A phenylalanine on one of the target's helices sat in the middle of the site studied here, surrounded by other nonpolar side chains and, farther out, by arginines. The target was NatA, an ABC transporter ATP-binding protein from Actinomycetes, and the binder was a 67-residue minibinder with two helices and a C-terminal loop. All structures and changes in binding were computed, and none was checked by experiment.

Target sequence: MTVSSQGLEARGLVREFTTKDGSVRRAVDDVTLVVRPGELVSVLGPNGAGKTTTVKMLTGLLLPTAGQVLIDGHDVVRDRRRAALACGFSLGGDTGLYPRLTAAQNLEFFGLMYGLRGSRLAGRTRELLAEVDLADRSGDLVGSFSRGMKQRLHLARALLHEPSVLILDEPSAGLDPQSAATMRALVARLTGEGRSILLTTHDMREAEELSRRIVLMKDGRVHVESTAGELRLNAANRLGHVVNAVFSAAEAPEGVRDCPGALRVERDGSAVTLRVTDGAAAVQWLLAAFPGQTTSVAVTPPTLEEVFLDMVAAS

Starting binder sequence: DEDYEKRVEIFKEALKLAIKWYKEILPDAKDKEEFLEIIKEMLEGLEDMMFIFLILLGDDDDEEKKR

The two are predicted to dock like this:
Amino acid sequence: MTVSSQGLEARGLVREFTTKDGSVRRAVDDVTLVVRPGELVSVLGPNGAGKTTTVKMLTGLLLPTAGQVLIDGHDVVRDRRRAALACGFSLGGDTGLYPRLTAAQNLEFFGLMYGLRGSRLAGRTRELLAEVDLADRSGDLVGSFSRGMKQRLHLARALLHEPSVLILDEPSAGLDPQSAATMRALVARLTGEGRSILLTTHDMREAEELSRRIVLMKDGRVHVESTAGELRLNAANRLGHVVNAVFSAAEAPEGVRDCPGALRVERDGSAVTLRVTDGAAAVQWLLAAFPGQTTSVAVTPPTLEEVFLDMVAAS
Amino acid sequence: DEDYEKRVEIFKEALKLAIKWYKEILPDAKDKEEFLEIIKEMLEGLEDMMFIFLILLGDDDDEEKKR
Repeated sequence: MTVSSQGLEARGLVREFTTKDGSVRRAVDDVTLVVRPGELVSVLGPNGAGKTTTVKMLTGLLLPTAGQVLIDGHDVVRDRRRAALACGFSLGGDTGLYPRLTAAQNLEFFGLMYGLRGSRLAGRTRELLAEVDLADRSGDLVGSFSRGMKQRLHLARALLHEPSVLILDEPSAGLDPQSAATMRALVARLTGEGRSILLTTHDMREAEELSRRIVLMKDGRVHVESTAGELRLNAANRLGHVVNAVFSAAEAPEGVRDCPGALRVERDGSAVTLRVTDGAAAVQWLLAAFPGQTTSVAVTPPTLEEVFLDMVAAS
Repeated sequence: DEDYEKRVEIFKEALKLAIKWYKEILPDAKDKEEFLEIIKEMLEGLEDMMFIFLILLGDDDDEEKKR
């Protein structure tokens, strides 16, 4: 089954708070962003960048001081009921689940609020528990769930009313690697079904794996919005590529420091890490200068983490 | 009106269900401390439901309110 939507749009969002001394702090300062139909967009940024405040305005949980939010074409302030029915959200780890109730009871409780009853409620509950890989735990108390299981149950709850737009705040935070991978696969499948998804994360690998467009927030503003590929390509033009080589000898040759175009050379035993302006040329040079002496050579563009740190420092 | 009354009825049903489930749990409380924890959990759940209910009760379409 394919779900379709008109997406999510934030137009010039502003949120101000009055501090105890009467001064005004702008937590979100003119944020504009779009999540197109069937698209997943990741929002990155340091703590205090305005991500959570922005997400709360997008869901309608917090009124904007200025600007507008449309969910599936519905204004979250002026058409709140239709916007809420089009939107599912998961805004936080362990809260909002009832530990002394079963997984099924947790879903049934909220499904009733969305108008599901009788066999439709039971059927939807069963379907969602299966979709998030909790079918065999339907009758287990949520208090016994791991953090990863609770996060998947939160997502199932957000899906009860069949929303076309999802807003997910740090959906994999605090999970072990296997549980985080399971969550990412689930989110990717939900996007592939036609939903529009906005997700916040501090995990650059998650952002790059799940989304083509990345929004970096800083100081309550959108600092940059681009694809991961464009970000990495632009950074490679300035930061260079990384060449990792391992030599068969116990110590890498000192002559690796002579690599043309090397911006940085680090030797560590048999291993060498070169940051170079031209990765292909560096590899060709290494193989020519040290024939038969390498056991591996790899070229990578800067990581998204390196791009992020460079962009934050350059501002 | 009719949409409001329907949503209130849904909330009442959800409330009754929550009370039913927790009422069945309460006799199994081992001491006063556990009894109060069960009550606290039920109250937190009702607060979450009330929050969702208030969102869904929000203003209807602006078009329907034009005069």

In the starting model, both binder helices lay against that phenylalanine, target F109, and against target M113. Each mutant was made from the current lead, initially the starting design, and compared with it. All edits refer to binder residues.

## Mutant 1

W21Y+D48S: predicted binding deteriorated versus the current lead. Binder W21, in helix 1, had rested on target L101, Q105 and F109, while binder D48, in helix 2, only grazed target G96, Y98 and F110. The mutant could not be placed reliably on the target, so its contacts were unknown. Tyrosine may have covered less of the patch than tryptophan, but the edits were not tested separately.

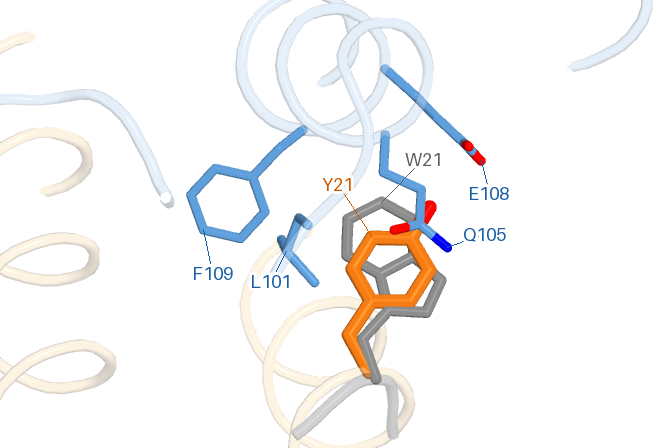
Binder edit W21Y near target L101, Q105, E108 and F109, with the old side chain gray, the new one orange and target residues blue. Only one of the repeated predictions is pictured each time, with dashes for its possible hydrogen bonds; the discussion ignores those that don't recur across predictions.

## Mutant 2

Carrying A14S+E41S+L56V, the binder was predicted to bind the target less readily. Binder A14 had lightly touched target F109, L112 and M113, a greasy setting for a hydroxyl. In helix 2, binder E41 had lain along target Y98, P99 and R100 and hydrogen-bonded to the R100 backbone, and binder L56 had met target L85 and Y114. No dependable pose emerged, although the shorter serine and valine plausibly fell short of these partners.

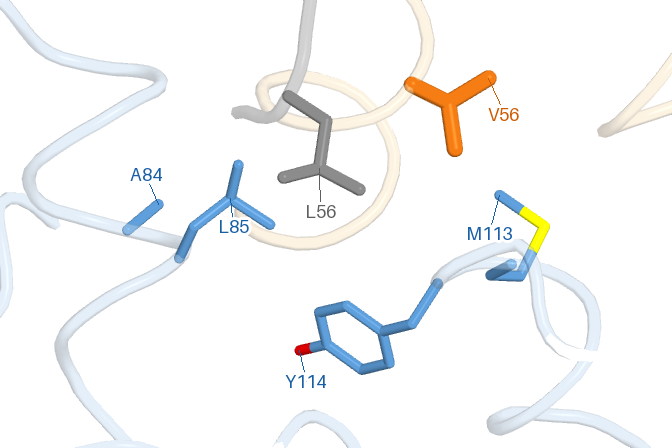
Binder edit L56V near target A84, L85, M113 and Y114, with the mutant laid onto the earlier design's pose.

## Mutant 3

Computed binding after L56I+D62E was worse than that of the current lead. Binder D62, in the loop, had no lasting target contact, which made the helix edit the likelier cause, though the mutant's position was too uncertain to tell. Isoleucine, like valine, branches next to the backbone and may have fitted target L85 and Y114 less well than leucine.

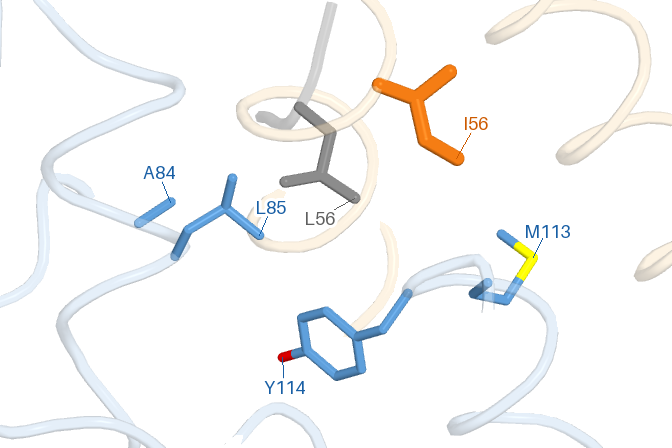
Binder edit L56I near target A84, L85, M113 and Y114.

## Mutant 4

The E13I+E41Y+D60H change seemed to hurt predicted binding. Binder E13 had touched target L112 and formed a salt bridge with target R117, whereas binder D60 only brushed target R78 and R81. Together with E41Y, these edits removed acidic groups facing an arginine-rich surface. That may have been costly, but no trustworthy complex was obtained to show it.

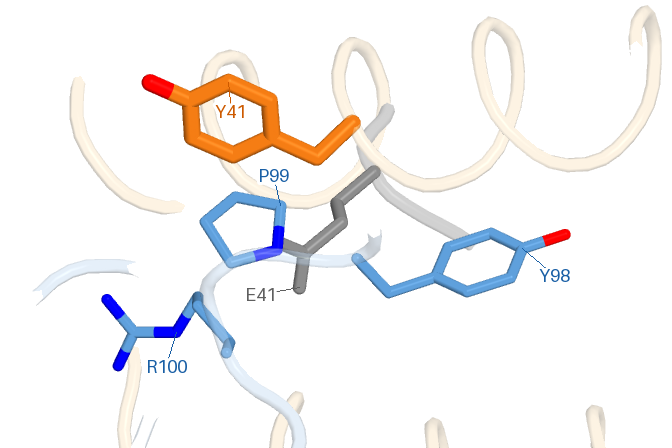
Binder edit E41Y near target Y98, P99 and R100.

## Mutant 5

The W21R mutant was predicted to bind the target worse. This lone edit replaced the broad ring covering target L101, Q105 and F109 with a flexible, charged side chain, and the binder no longer found a well-defined pose. As tyrosine had also failed to help, the largely nonpolar patch probably favored the full surface of tryptophan.

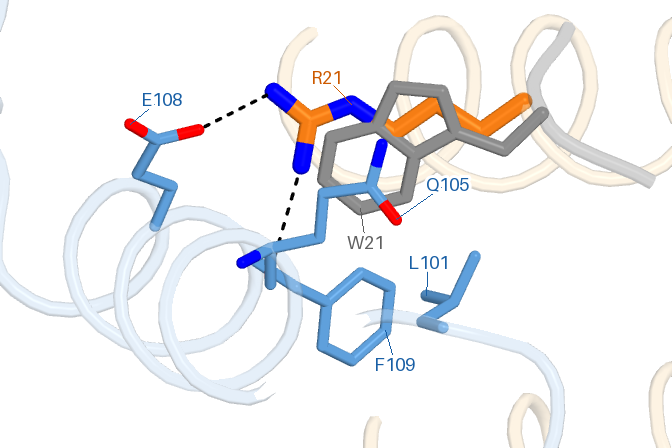
Binder edit W21R near target L101, Q105, E108 and F109.

## Mutant 6

It seemed that I38S+E41T+D61S, placed in the current lead, was unfavorable to modelled binding. Binder I38 and E41 had both lain against target R100, and binder D61 had paired with target R82 while sitting near the like-charged target D79. The new arrangement was unresolved. Small hydroxyl side chains presumably offered less surface to target R100, whose long aliphatic stem can pack like a nonpolar residue.

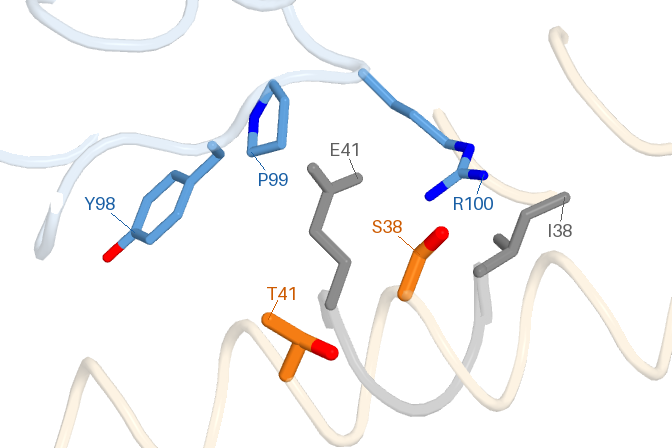
Binder edits E41T and I38S near target Y98, P99 and R100, with the mutant laid onto the earlier design's pose.

## Mutant 7

I10N+D61R+R67N: predicted binding improved over the current lead. In helix 1, binder N10 kept the isoleucine's contact with target M113 and added a hydrogen bond to target R117. Binder R61 gave up the salt bridge to target R82 but escaped the repulsion from target D79, and position 67 had no stable contact in either form.

Elsewhere, binder D3 paired with target R81 and binder L17 met target L112, while binder E13 lost its salt bridge to target R117. An amide seemed apt where nonpolar surface adjoined an arginine, though no edit could take sole credit. This mutant became the lead.

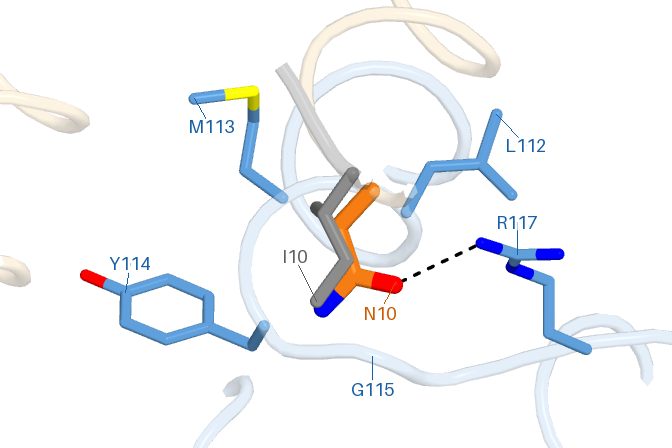
Binder edit I10N near target L112, M113, Y114, G115 and R117.

## Mutant 8

With G45L, the binder was predicted to bind the target far more readily. Binder G45, in helix 2, had hardly reached target Y98 and F109, whereas leucine nestled against both rings. It probably filled a gap in the nonpolar center, and it also favors a helix more than glycine does. The large gain came from this edit alone, despite loss of the salt bridge between binder D3 and target R81, and it was carried forward.

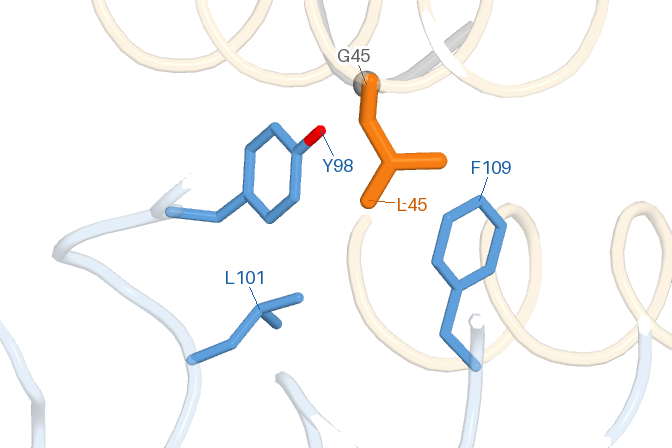
Binder edit G45L near target Y98, L101 and F109.

## Mutant 9

Predicted binding after I52L+E63F was better than that of the current lead. Binder L52 retained the isoleucine's contacts with target F110 and M113 and also reached target Y114. In the loop, binder E63 had been unengaged, but F63 lay against target R80 and formed a backbone-to-backbone hydrogen bond with target L61.

The neighboring residues settled too: binder D59 and R61 bonded through their backbones to target R80, and binder D62 bonded to the backbone of target L63, although binder F51 left target L61. Either a closer helix fit or an anchored loop could have explained the gain. Both edits were kept.

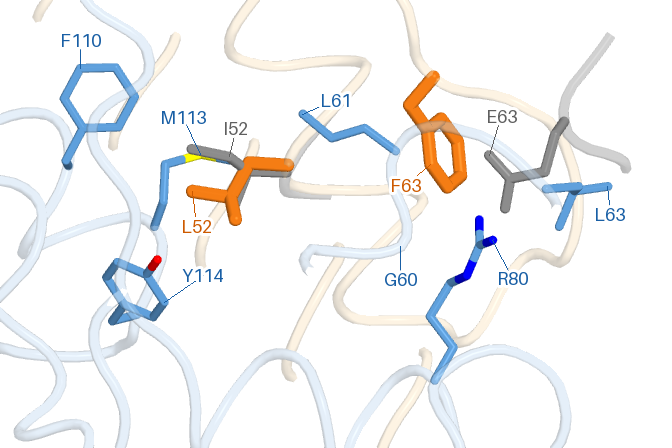
Binder edits I52L and E63F near target L61, L63, R80, F110, M113 and Y114.

## Mutant 10

The Y4D change seemed to do nothing to predicted binding. Neither side chain at this position, early in helix 1, held a contact with the target, which probably explained the indifference. In the loop, binder E64 gained contact with target L62, and binder D62 lost its bond to target L63. The edit was not retained.

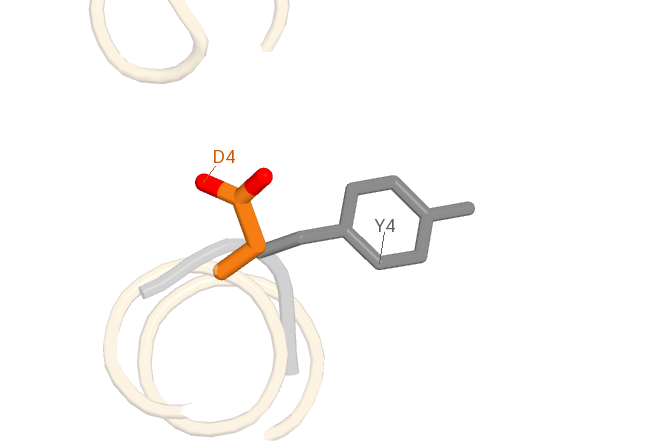
Binder edit Y4D, with no target residue close enough to be drawn.

## Mutant 11

The N10S+E41L mutant was computed to bind the target worse. Binder S10 still touched target M113 but made no hydrogen bond to target R117. Binder L41 kept only target P99, losing the glutamate's packing with target Y98 and R100, its bond to the R100 backbone and its salt bridge to that arginine.

New contacts of binder E13, E34 and E64 with target R117, R100 and L62, respectively, did not compensate. Both positions appeared to need polar groups with enough reach, though their effects were not separated.

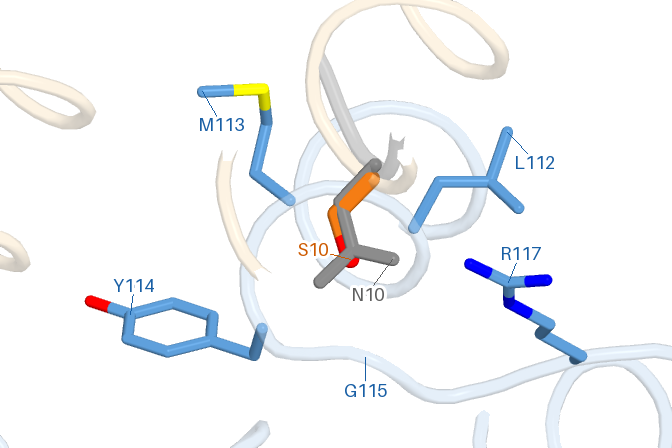
Binder edit N10S near target L112, M113, Y114, G115 and R117.

## Mutant 12

It seemed that R61Q, placed in the current lead, was inconsequential for predicted binding. Binder R61 had bonded to target R80 through its own backbone, whereas Q61 leaned on target V77 and R80 and bonded to the R80 backbone. Binder F51 and I55 gained contacts with target L61 and R80, but binder D59 and D62 released target R80 and L63. These exchanges apparently balanced, and the lead was unchanged.

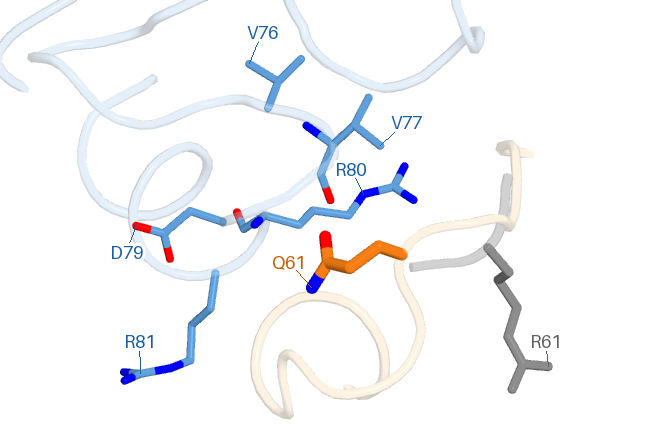
Binder edit R61Q near target V77, D79, R80 and R81, with the old binder laid onto the new pose.

## Mutant 13

Y22H+L56I+F63L: predicted binding deteriorated sharply versus the current lead. Binder H22 lost the tyrosine's contact with target L101, and binder I56 met target F89 in place of L85 and Y114. Binder L63 kept neither the packing against target R80 nor the backbone bond to target L61.

Binder E41 and R61 also lost hydrogen bonds, to target R100 and R80, although binder F51 regained target L61. Weakening both ends of the interface at once may have accounted for the large drop.

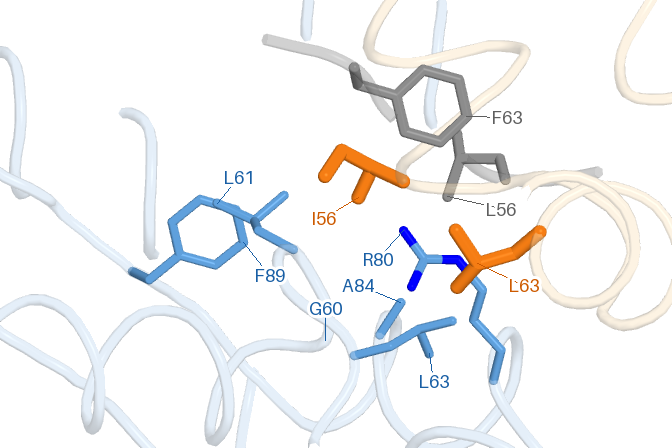
Binder edits L56I and F63L near target L61, L63, R80, A84 and F89, with the old binder laid onto the new pose.

## Mutant 14

With D60E, the binder was expected to bind the target as before. Binder D60 had only skimmed target L63 and R80, and the longer glutamate merely skimmed R80. Keeping the charge at so marginal a contact evidently changed little, and the edit was dropped.

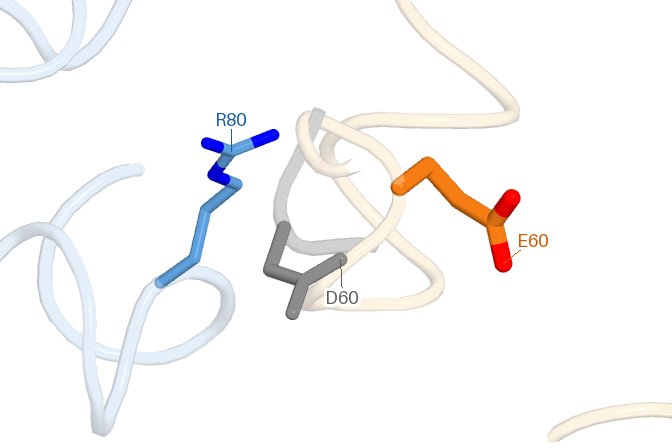
Binder edit D60E near target R80.

## Mutant 15

Modelled binding after D3E+D60K+E64Q was better than that of the current lead. Binder E3 kept a salt bridge to target R81, which the lead's aspartate had by then regained, and also lay along that arginine. Binder K60 rested against target R78 despite their like charges. Binder Q64 gave up a salt bridge to target K56 but still touched it and added target L62, while binder I55 met target R80.

Charge pairing did not explain the gain, which may instead have come from added packing. The three edits entered the lead together.

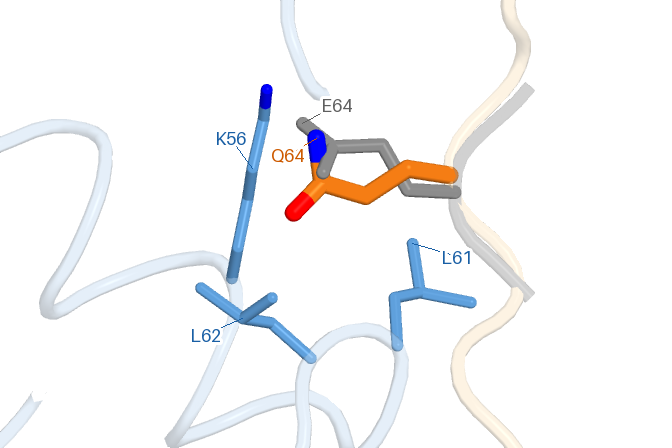
Binder edit E64Q near target K56, L61 and L62.

## Mutant 16

The Y22F+L52E+K60L change seemed to hurt predicted binding. Binder F22, like histidine earlier, lost target L101. Binder E52 still touched target M113 and hydrogen-bonded to target Y114 but left target F110, and binder L60 moved from target R78 to V77 and R80. Binder E41 also lost target Y98, P99 and its bond to the R100 backbone. Placing a carboxylate among nonpolar residues was a plausible but unisolated cause, and the lead stood.

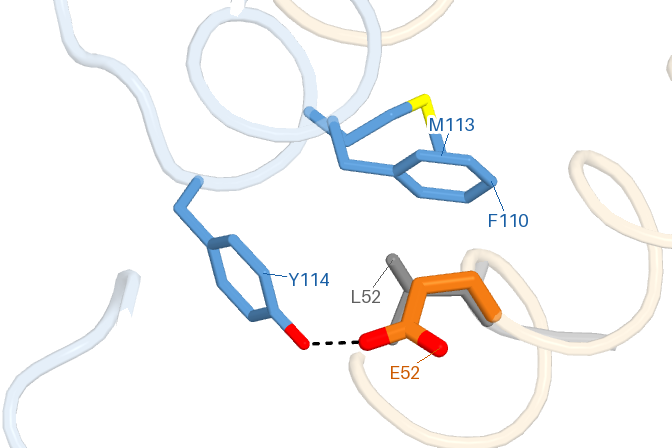
Binder edit L52E near target F110, M113 and Y114.

## Final design

The best design was mutant 15, which differed from the start by D3E+I10N+G45L+I52L+D60K+D61R+E63F+E64Q+R67N. It was predicted to bind far better than the starting design, and its interface was modelled with confidence.

Final binder sequence: DEEYEKRVENFKEALKLAIKWYKEILPDAKDKEEFLEIIKEMLELLEDMMFLFLILLGDKRDFQKKN

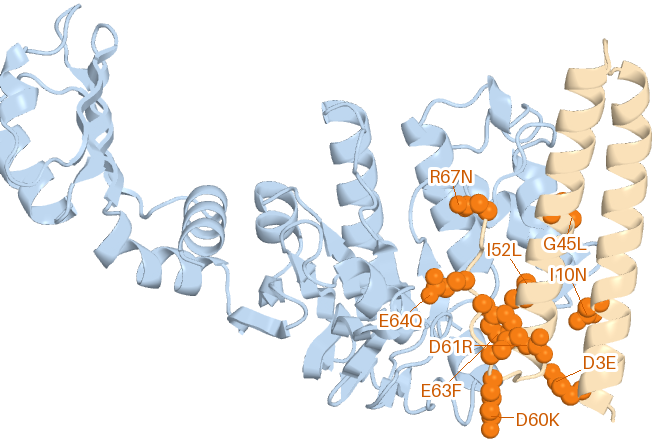
The whole final complex, with the target pale blue, the binder pale orange and side chains differing from the start shown as orange spheres.

## What the predictions favored

The predictions favored a well-filled nonpolar center. The clearest evidence was for leucine at binder position 45, against target Y98 and F109, and tryptophan at 21, over target L101, Q105 and F109. Combined edits also supported binder Y22 beside target L101, and leucines at 52 and 56 against target F110, M113, Y114 and L85.

Around this center, the models favored side chains able to reach the target's arginines: binder E41 at target R100, N10 at R117 and E3 at R81. In the loop, binder F63 lay against target R80 amid backbone hydrogen bonds, while positions 60 and 61 tolerated some change.

The choices to avoid, judged mostly from combined edits, were replacing binder W21, Y22 or E41, putting valine or isoleucine at 56, introducing a charge at 52 and reducing F63 to leucine.